# Reshaping a two-helix minibinder against a carbohydrate-binding domain

The surface this binder covers is a patch where strands from both ends of the target chain lie beside a stretch of loop and short helix. The target is a carbohydrate-binding domain-containing protein from Oscillospiraceae, and the binder has 65 residues in two helices.

Target sequence: MSMLVSYSETPLVLDAVSALKVTHYCGHSALDDVYAYFRAFVCGAGLTFSLTSFERRPPRESRVGAALCLDPQAEEYLFFSTNGAMESECALYREQGGGPDLQVRPLALPQQPARFGGSDEQGFYWGCEVLLDEAFLRETFGVRLRPGSVFTGNVYKYAAGEAAFGAAFPSPPGAGLPCRAGFGEFVVVPY

Starting binder: SREIRELQRELDDAQDDVNEAFHAVIRAALDGGDEEGFEEAARAFLRALRRYFDIQRELAALFRR

Co-folded model of the target and the binder:
Amino acid sequence: MSMLVSYSETPLVLDAVSALKVTHYCGHSALDDVYAYFRAFVCGAGLTFSLTSFERRPPRESRVGAALCLDPQAEEYLFFSTNGAMESECALYREQGGGPDLQVRPLALPQQPARFGGSDEQGFYWGCEVLLDEAFLRETFGVRLRPGSVFTGNVYKYAAGEAAFGAAFPSPPGAGLPCRAGFGEFVVVPY
Amino acid sequence: SREIRELQRELDDAQDDVNEAFHAVIRAALDGGDEEGFEEAARAFLRALRRYFDIQRELAALFRR
């Protein structure tokens, strides 16, 4: 199963592109019933993505995150995560034998993530929007995302300090998060 | 609004249909292919992709209002 990521020369509206939903839960957690998803598009400015969680008052340990291997040939990939208080983390990760992948080093984002929140018919939600601009993509990962580009990744809903989590693509049993072996495909398509 | 959420659900369903149609193209290619069967699968994939973008454009139009 692949996530379609639309490319347009001008910015798109994140609420008007398809969502990748967190639907695969490992273990048992108070967060199993939390609805969360990821949306993304690419334009001349770079890759814009959002993480959304439907939680009225998220505890501080409640997090959403996206792991993105933007160059499928690279050993290292980006993992961004945040909680409802915008205590965000971004770092490079790589595989190691057994368990979750190894954090290699922190990574500074080109712009501060933008928080959003509100309510609709499904309830109260919070989230953030992240721009990985063209210079950051080129300089950090050596990539330029255009129609036909493929990258891999996953999206997680979890609580810090707990082993249970949800993922958009199924992870290997017992692997934890992030785990490159559980990454799915993202395909950039023309708008 | 209810209209927006209906279109968002339709867009998500259309994405699943594109993935199913793409896998059908791959299966037709690997079967060592009846050329007519492959072409039929390819046309179905393009129809699914067109439907996906039609829904996306309709949804986007609601945010311009």

Every structure and outcome here is computed, and none comes from a binding measurement. Each trial mutates the best design so far and is compared with it. Residues belong to the binder unless marked as the target's.

## Q15H + F22L + Y52M

Is predicted binding gained or reduced with Q15H + F22L + Y52M? Gained, by a wide margin, and all three mutations carry forward.

On the first helix, H15 keeps glutamine's hydrogen bond to the backbone of target L4, and its ring rests against target M3, L4 and S18. On the second, M52 still touches target L4 but gives up tyrosine's contact with target S18. Position 22 makes no steady contact either way.

Both positions 15 and 52 lose hydrogen bonds to target S18, while L49, Q56 and A60 gain nonpolar contacts. Better packing may outweigh the lost bonds, though no single mutation can take the credit.

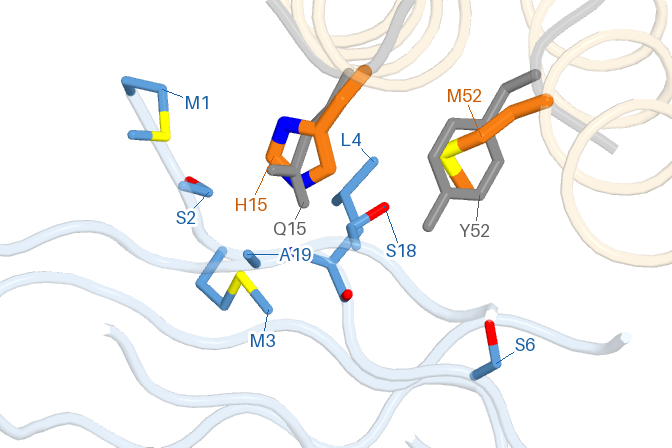
Q15H and Y52M near target M3, L4 and S18, with old side chains gray, new ones orange and target residues blue. Here and below, any dashes link polar atoms that lie close in one sampled model; the text follows the consensus of the predictions, so the two can differ.

## H15V + F53L + L59W

True or false: H15V + F53L + L59W changes predicted binding very little. False; it deteriorates sharply, leaving no reliable docked structure.

Valine cannot supply H15's side-chain hydrogen bond. Leucine shrinks the group lying against target V189, P190 and Y191, and tryptophan may crowd target A16. Any of these could be responsible.

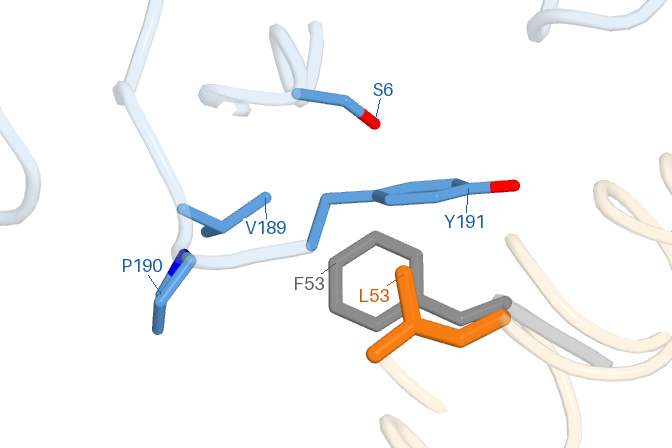
F53L, overlaid on the earlier pose, near target V189, P190 and Y191.

## F53N

In the model, does F53N tighten or loosen the complex? It tightens it, and N53 is kept.

Phenylalanine covered the target's last three residues. Asparagine still touches target Y191 and adds a hydrogen bond to the backbone of target P190. Around it, L49 reaches target P190, while Q56 and R57 bond to the backbones of target S18 and Y191. A smaller, polar side chain seems to let the second helix settle against exposed backbone.

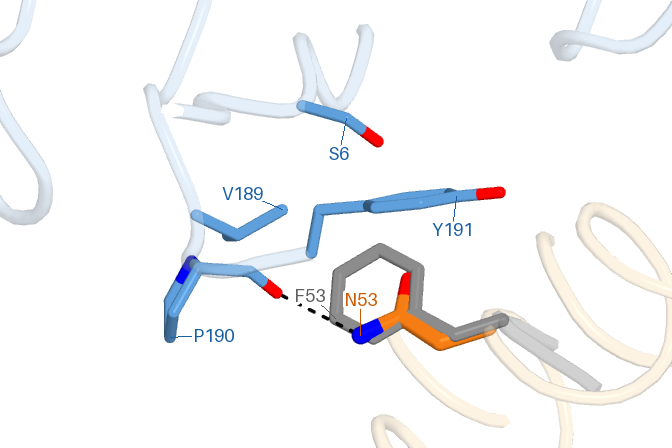
F53N beside target V189, P190 and Y191.

## D12Y + H15G + R57W

Is predicted binding diminished in the D12Y + H15G + R57W variant? Yes, greatly, and the model cannot place the binder with confidence.

The mutations remove D12's salt bridge to target K21, the H15 ring, and the arginine that bonds to target Y191. Glycine also tends to destabilize helices, so there are several plausible causes.

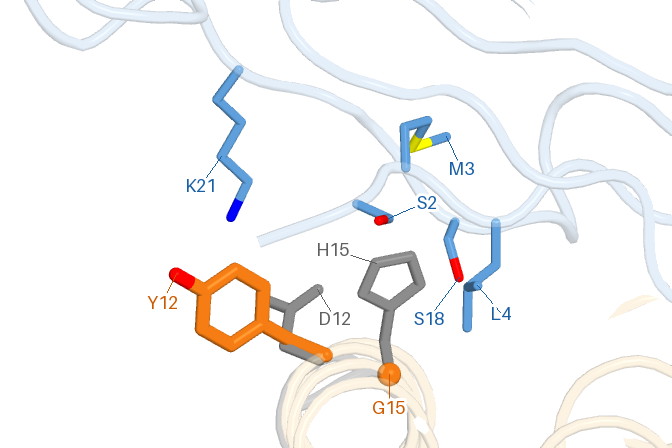
H15G and D12Y, overlaid on the earlier pose, near target L4, S18 and K21.

## H15W + V18W + L59M

Is modelled binding worse or better with H15W + V18W + L59M? Much worse, with no dependable binding arrangement.

H15 and V18 both sit against target L4, and two tryptophans probably overfill that space. The change against target A16, leucine to methionine, looks milder but is not tested alone.

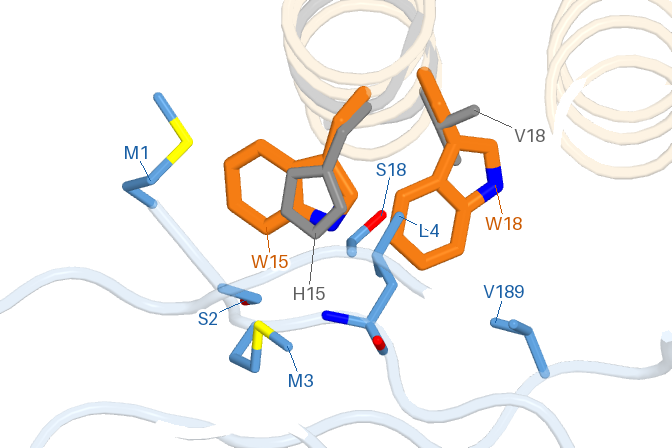
H15W and V18W, overlaid on the earlier pose, around target M3 and L4.

## H15V + N19T + L49T

Does H15V + N19T + L49T leave predicted binding intact? No, it impairs it severely.

V15 retains only packing against target L4. N19 lay against target M1 and S2 and bonded to the latter's backbone, whereas T19 merely grazes target L4. T49 loses target V189 and hardly reaches P190. These short, branched side chains appear to lack the necessary reach, and a new contact between L22 and target V187 does not compensate.

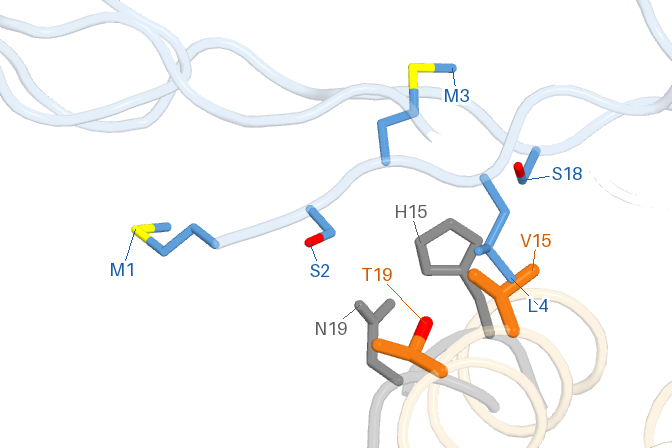
H15V and N19T beside target M1, S2, M3 and L4.

## L11R + R57M + L59H + A60Y

Does L11R + R57M + L59H + A60Y raise or reduce predicted binding? It reduces it drastically, and no convincing complex forms.

L11, L59 and A60 made nonpolar contacts around target V13, A16 and V17. Charge, polarity and bulk arrive there together, probably a poor match for those small side chains. Methionine also cannot reproduce R57's hydrogen bond.

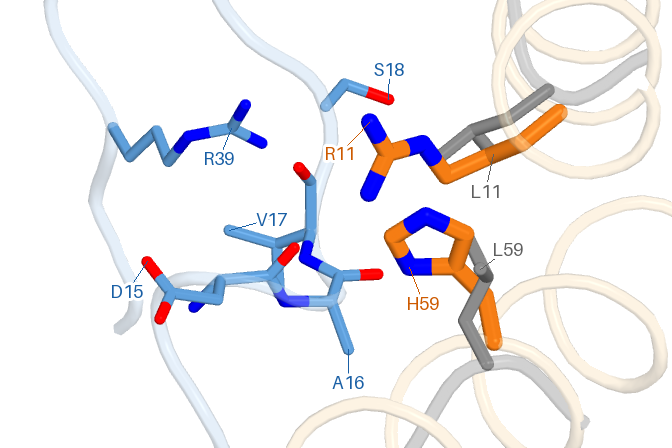
L11R and L59H, overlaid on the earlier pose, near target A16, V17 and S18.

## L11V + L49S + Q56R + R64H

True or false: L11V + L49S + Q56R + R64H has little effect on modelled binding. False; it falls steeply, and the binder's placement becomes uncertain.

Q56 bonded to target S6 and the backbone of target S18, a fit that the longer arginine may not manage. Both leucines also shrink, likely weakening their packing. R64 only brushed target V13.

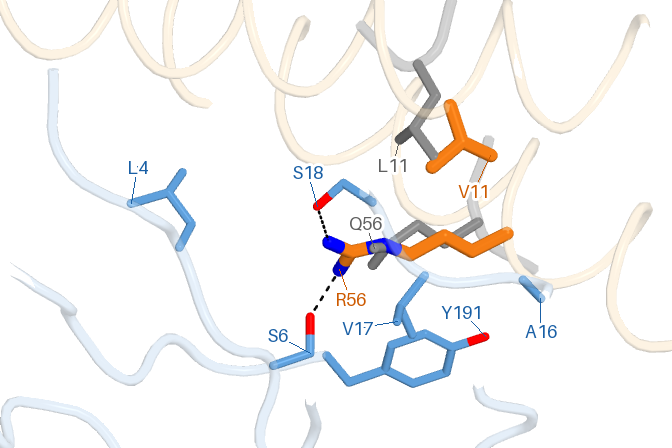
Q56R and L11V near target S6, V17, S18 and Y191.

## Q8Y + D13E + V18A + D31E

Does Q8Y + D13E + V18A + D31E tighten or loosen the computed complex? It tightens it, and all four mutations carry forward.

Q8 scarcely reached target D15. Y8 bonds to that residue's backbone and leans on target R39, as aromatic rings often do with arginine. A18 largely lets go of target L4, L22 picks up target V187, and positions 13 and 31 make no steady contact. Tyrosine is the likeliest contributor, though it is not isolated here.

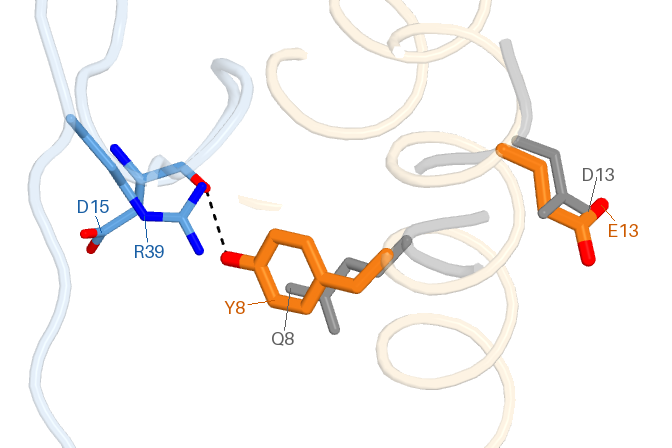
Q8Y and D13E, with target D15 and R39.

## L11P + L22M + Q56F + R57E

Is predicted binding diminished with L11P + L22M + Q56F + R57E? Yes, heavily, and no trustworthy pose remains.

Proline probably disrupts the first helix where L11 meets target S18. Phenylalanine cannot make Q56's hydrogen bonds, and E57 puts negative charge near the target's C-terminus. Any effect of M22 near target V187 is masked.

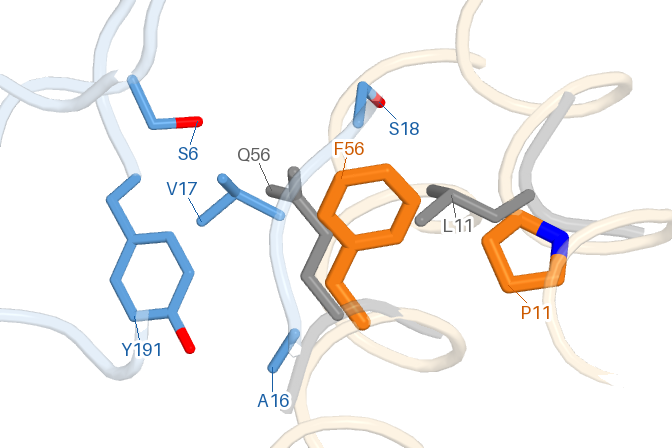
Q56F and L11P, overlaid on the earlier pose, near target S6, V17 and S18.

## L49N

Is predicted binding worse or better with L49N? Far worse; the model no longer settles on a complex.

L49 covered target V189 and P190, both nonpolar. Asparagine is similar in size but polar, so this spot appears to need a hydrophobic partner. That also fits the earlier variants carrying threonine or serine here.

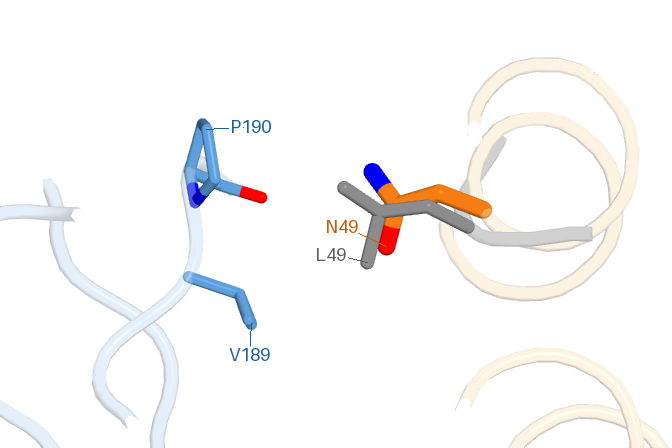
L49N, overlaid on the earlier pose, beside target V189 and P190.

## L46E

Does L46E leave modelled binding intact? No, it damages it badly, leaving the docking unresolved.

L46 has no steady contact with the target, so the interface does not explain this. The leucine may help hold the binder's helices together, a job poorly suited to a charged residue.

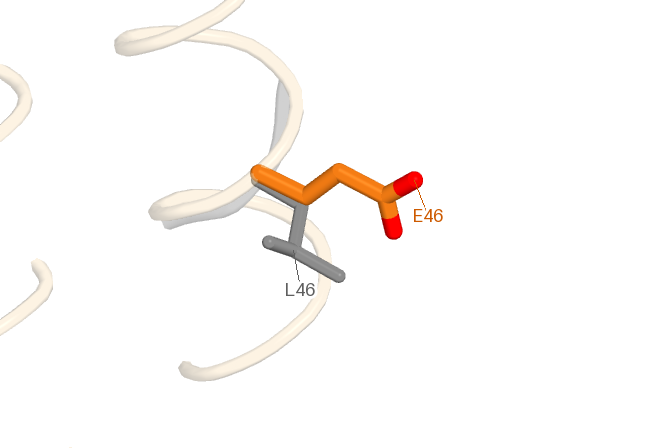
L46E, overlaid on the earlier pose, with no target residue close enough to draw.

## R5F + R57A + L59Q + F63Y

Is predicted binding gained or reduced with R5F + R57A + L59Q + F63Y? Reduced, though less dramatically.

A57 loses the hydrogen bond and most of the contact with target Y191. Y63 keeps target V13 and D15 but loses A16. Q59 adds a bond to the backbone of target A16, and F5 skims target E121, but these gains apparently fall short of the lost packing.

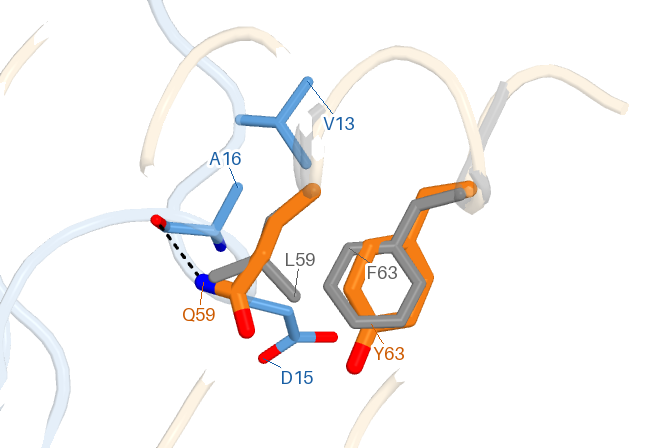
F63Y and L59Q beside target V13, D15 and A16.

## D12N

True or false: D12N barely changes predicted binding. False; it deteriorates so much that no credible pose is found.

Asparagine keeps aspartate's shape but drops its charge. That points to the salt bridge with target K21 as an anchor for the first helix.

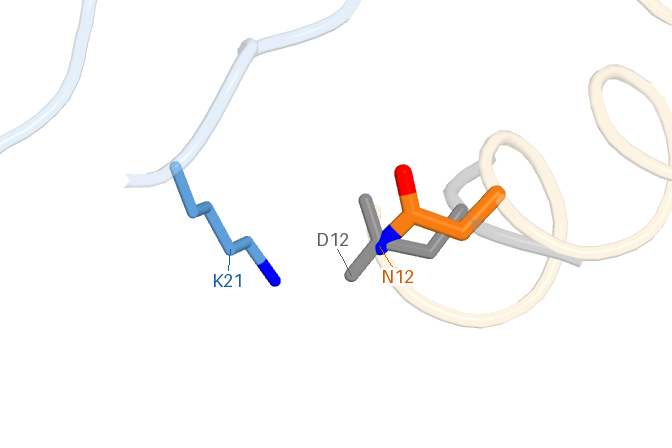
D12N, overlaid on the earlier pose, beside target K21.

## Y8H + D16F + R57K

In the model, does Y8H + D16F + R57K tighten or loosen the complex? Neither; it is about the same, and the mutations are not kept.

H8 preserves the bond to target D15's backbone but loses target R39. K57 touches target Y191 without arginine's hydrogen bond. F16 lies against target M1, which aspartate hardly reached, so gains and losses may cancel.

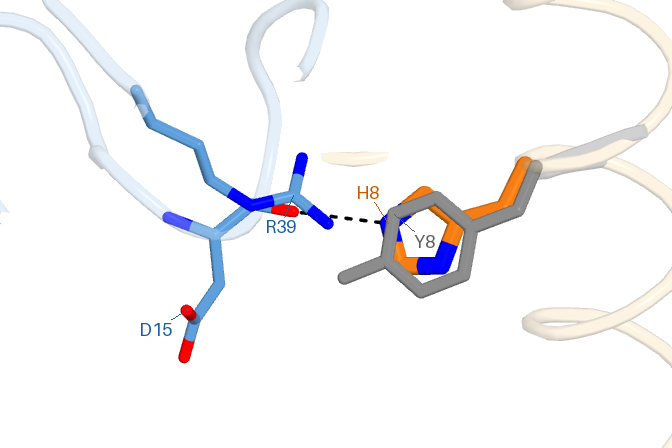
Y8H near target D15 and R39.

## Y8L

Is predicted binding diminished in the Y8L variant? Yes, severely, with no well-defined complex.

Leucine offers neither a hydrogen-bonding group for target D15 nor a ring for target R39, and may sit poorly in these charged surroundings. The lost contacts alone don't explain the size of the drop, since earlier designs docked with Q8 hardly engaged.

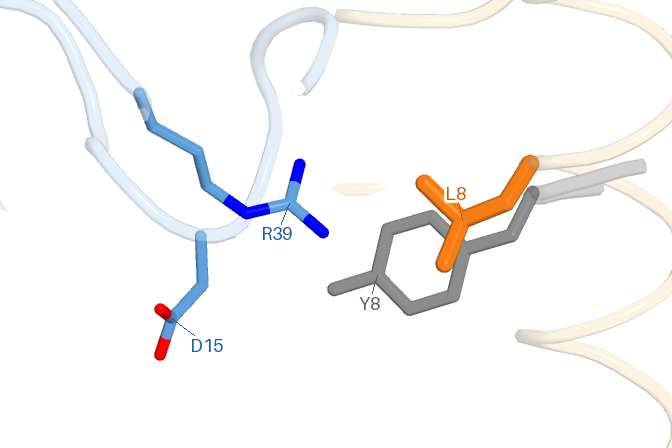
Y8L, overlaid on the earlier pose, near target D15 and R39.

## Y8R + E13D + A18V + F63L

Is modelled binding worse or better with Y8R + E13D + A18V + F63L? Neither; it is essentially unchanged, so the best design so far stays.

R8 keeps the backbone bond to target D15 despite the like charge of target R39 nearby. V18 regains target L4, L63 loses target V13, and position 13 still makes no steady contact. As with histidine, a hydrogen-bond donor at position 8 seems acceptable.

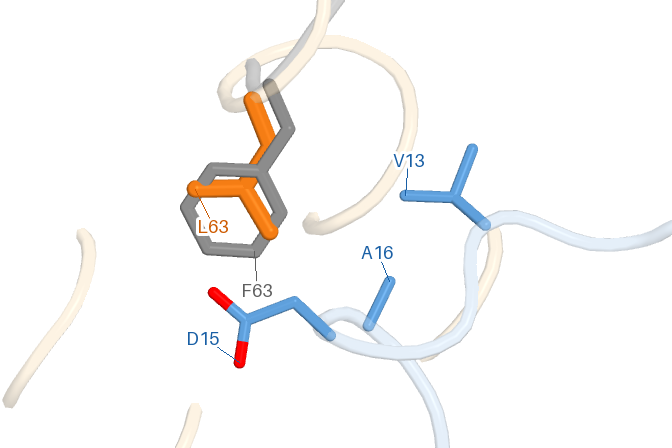
F63L beside target V13, D15 and A16.

## N19F + L49Y + N53I + A60F

Does N19F + L49Y + N53I + A60F leave predicted binding intact? No, it impairs it greatly, and the binder finds no clear position.

Replacing both asparagines removes their bonds to the backbones of target S2 and P190. The new rings at positions 49 and 60 may also crowd target V189 and V13.

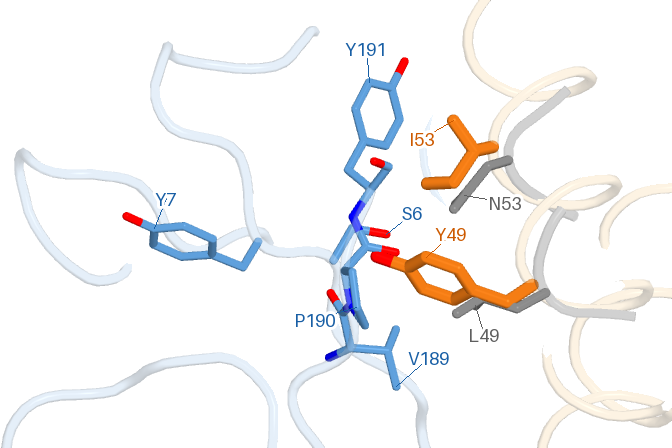
L49Y and N53I, overlaid on the earlier pose, near target V189, P190 and Y191.

## What this target wants

The best design overall combines Q8Y + D13E + Q15H + V18A + F22L + D31E + Y52M + F53N. It has a confidently modelled interface and is predicted to bind far better than the start.

Final binder: SREIRELYRELDEAHDDANEALHAVIRAALEGGDEEGFEEAARAFLRALRRMNDIQRELAALFRR

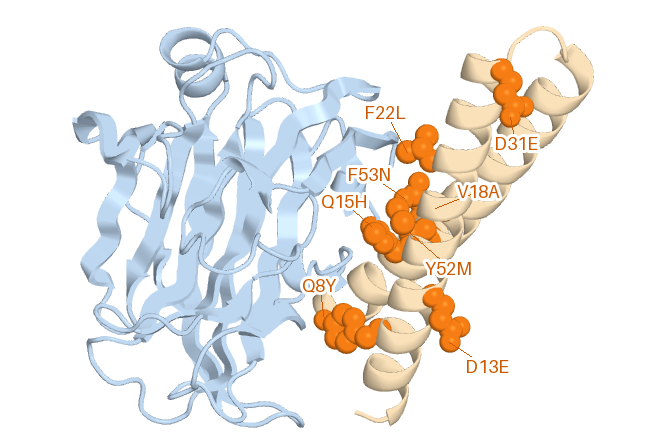
The final complex, with the target pale blue, the binder pale orange and mutated side chains as orange spheres.

The predictions favor polar side chains that reach the target's exposed backbone: asparagine at 53 for target P190, and a donor such as tyrosine, histidine or arginine at 8 for target D15. H15, N19 and Q56 play similar roles at target L4, S2 and S18, though they are only ever changed alongside other residues. R57 adds a bond to target Y191 that seems more negotiable.

Single mutations support a negative charge at 12 facing target K21, leucine at 49 over target V189 and P190, and leucine at 46, probably for the binder's own fold. Nonpolar residues at 11, 22, 52, 59, 60 and 63 complete the modelled interface.

The predictions argue against neutralizing D12, making positions 46 or 49 polar, or placing leucine at 8. More tentatively, they disfavor proline or glycine in the first helix and bulky rings crowded against target L4, V13 or A16.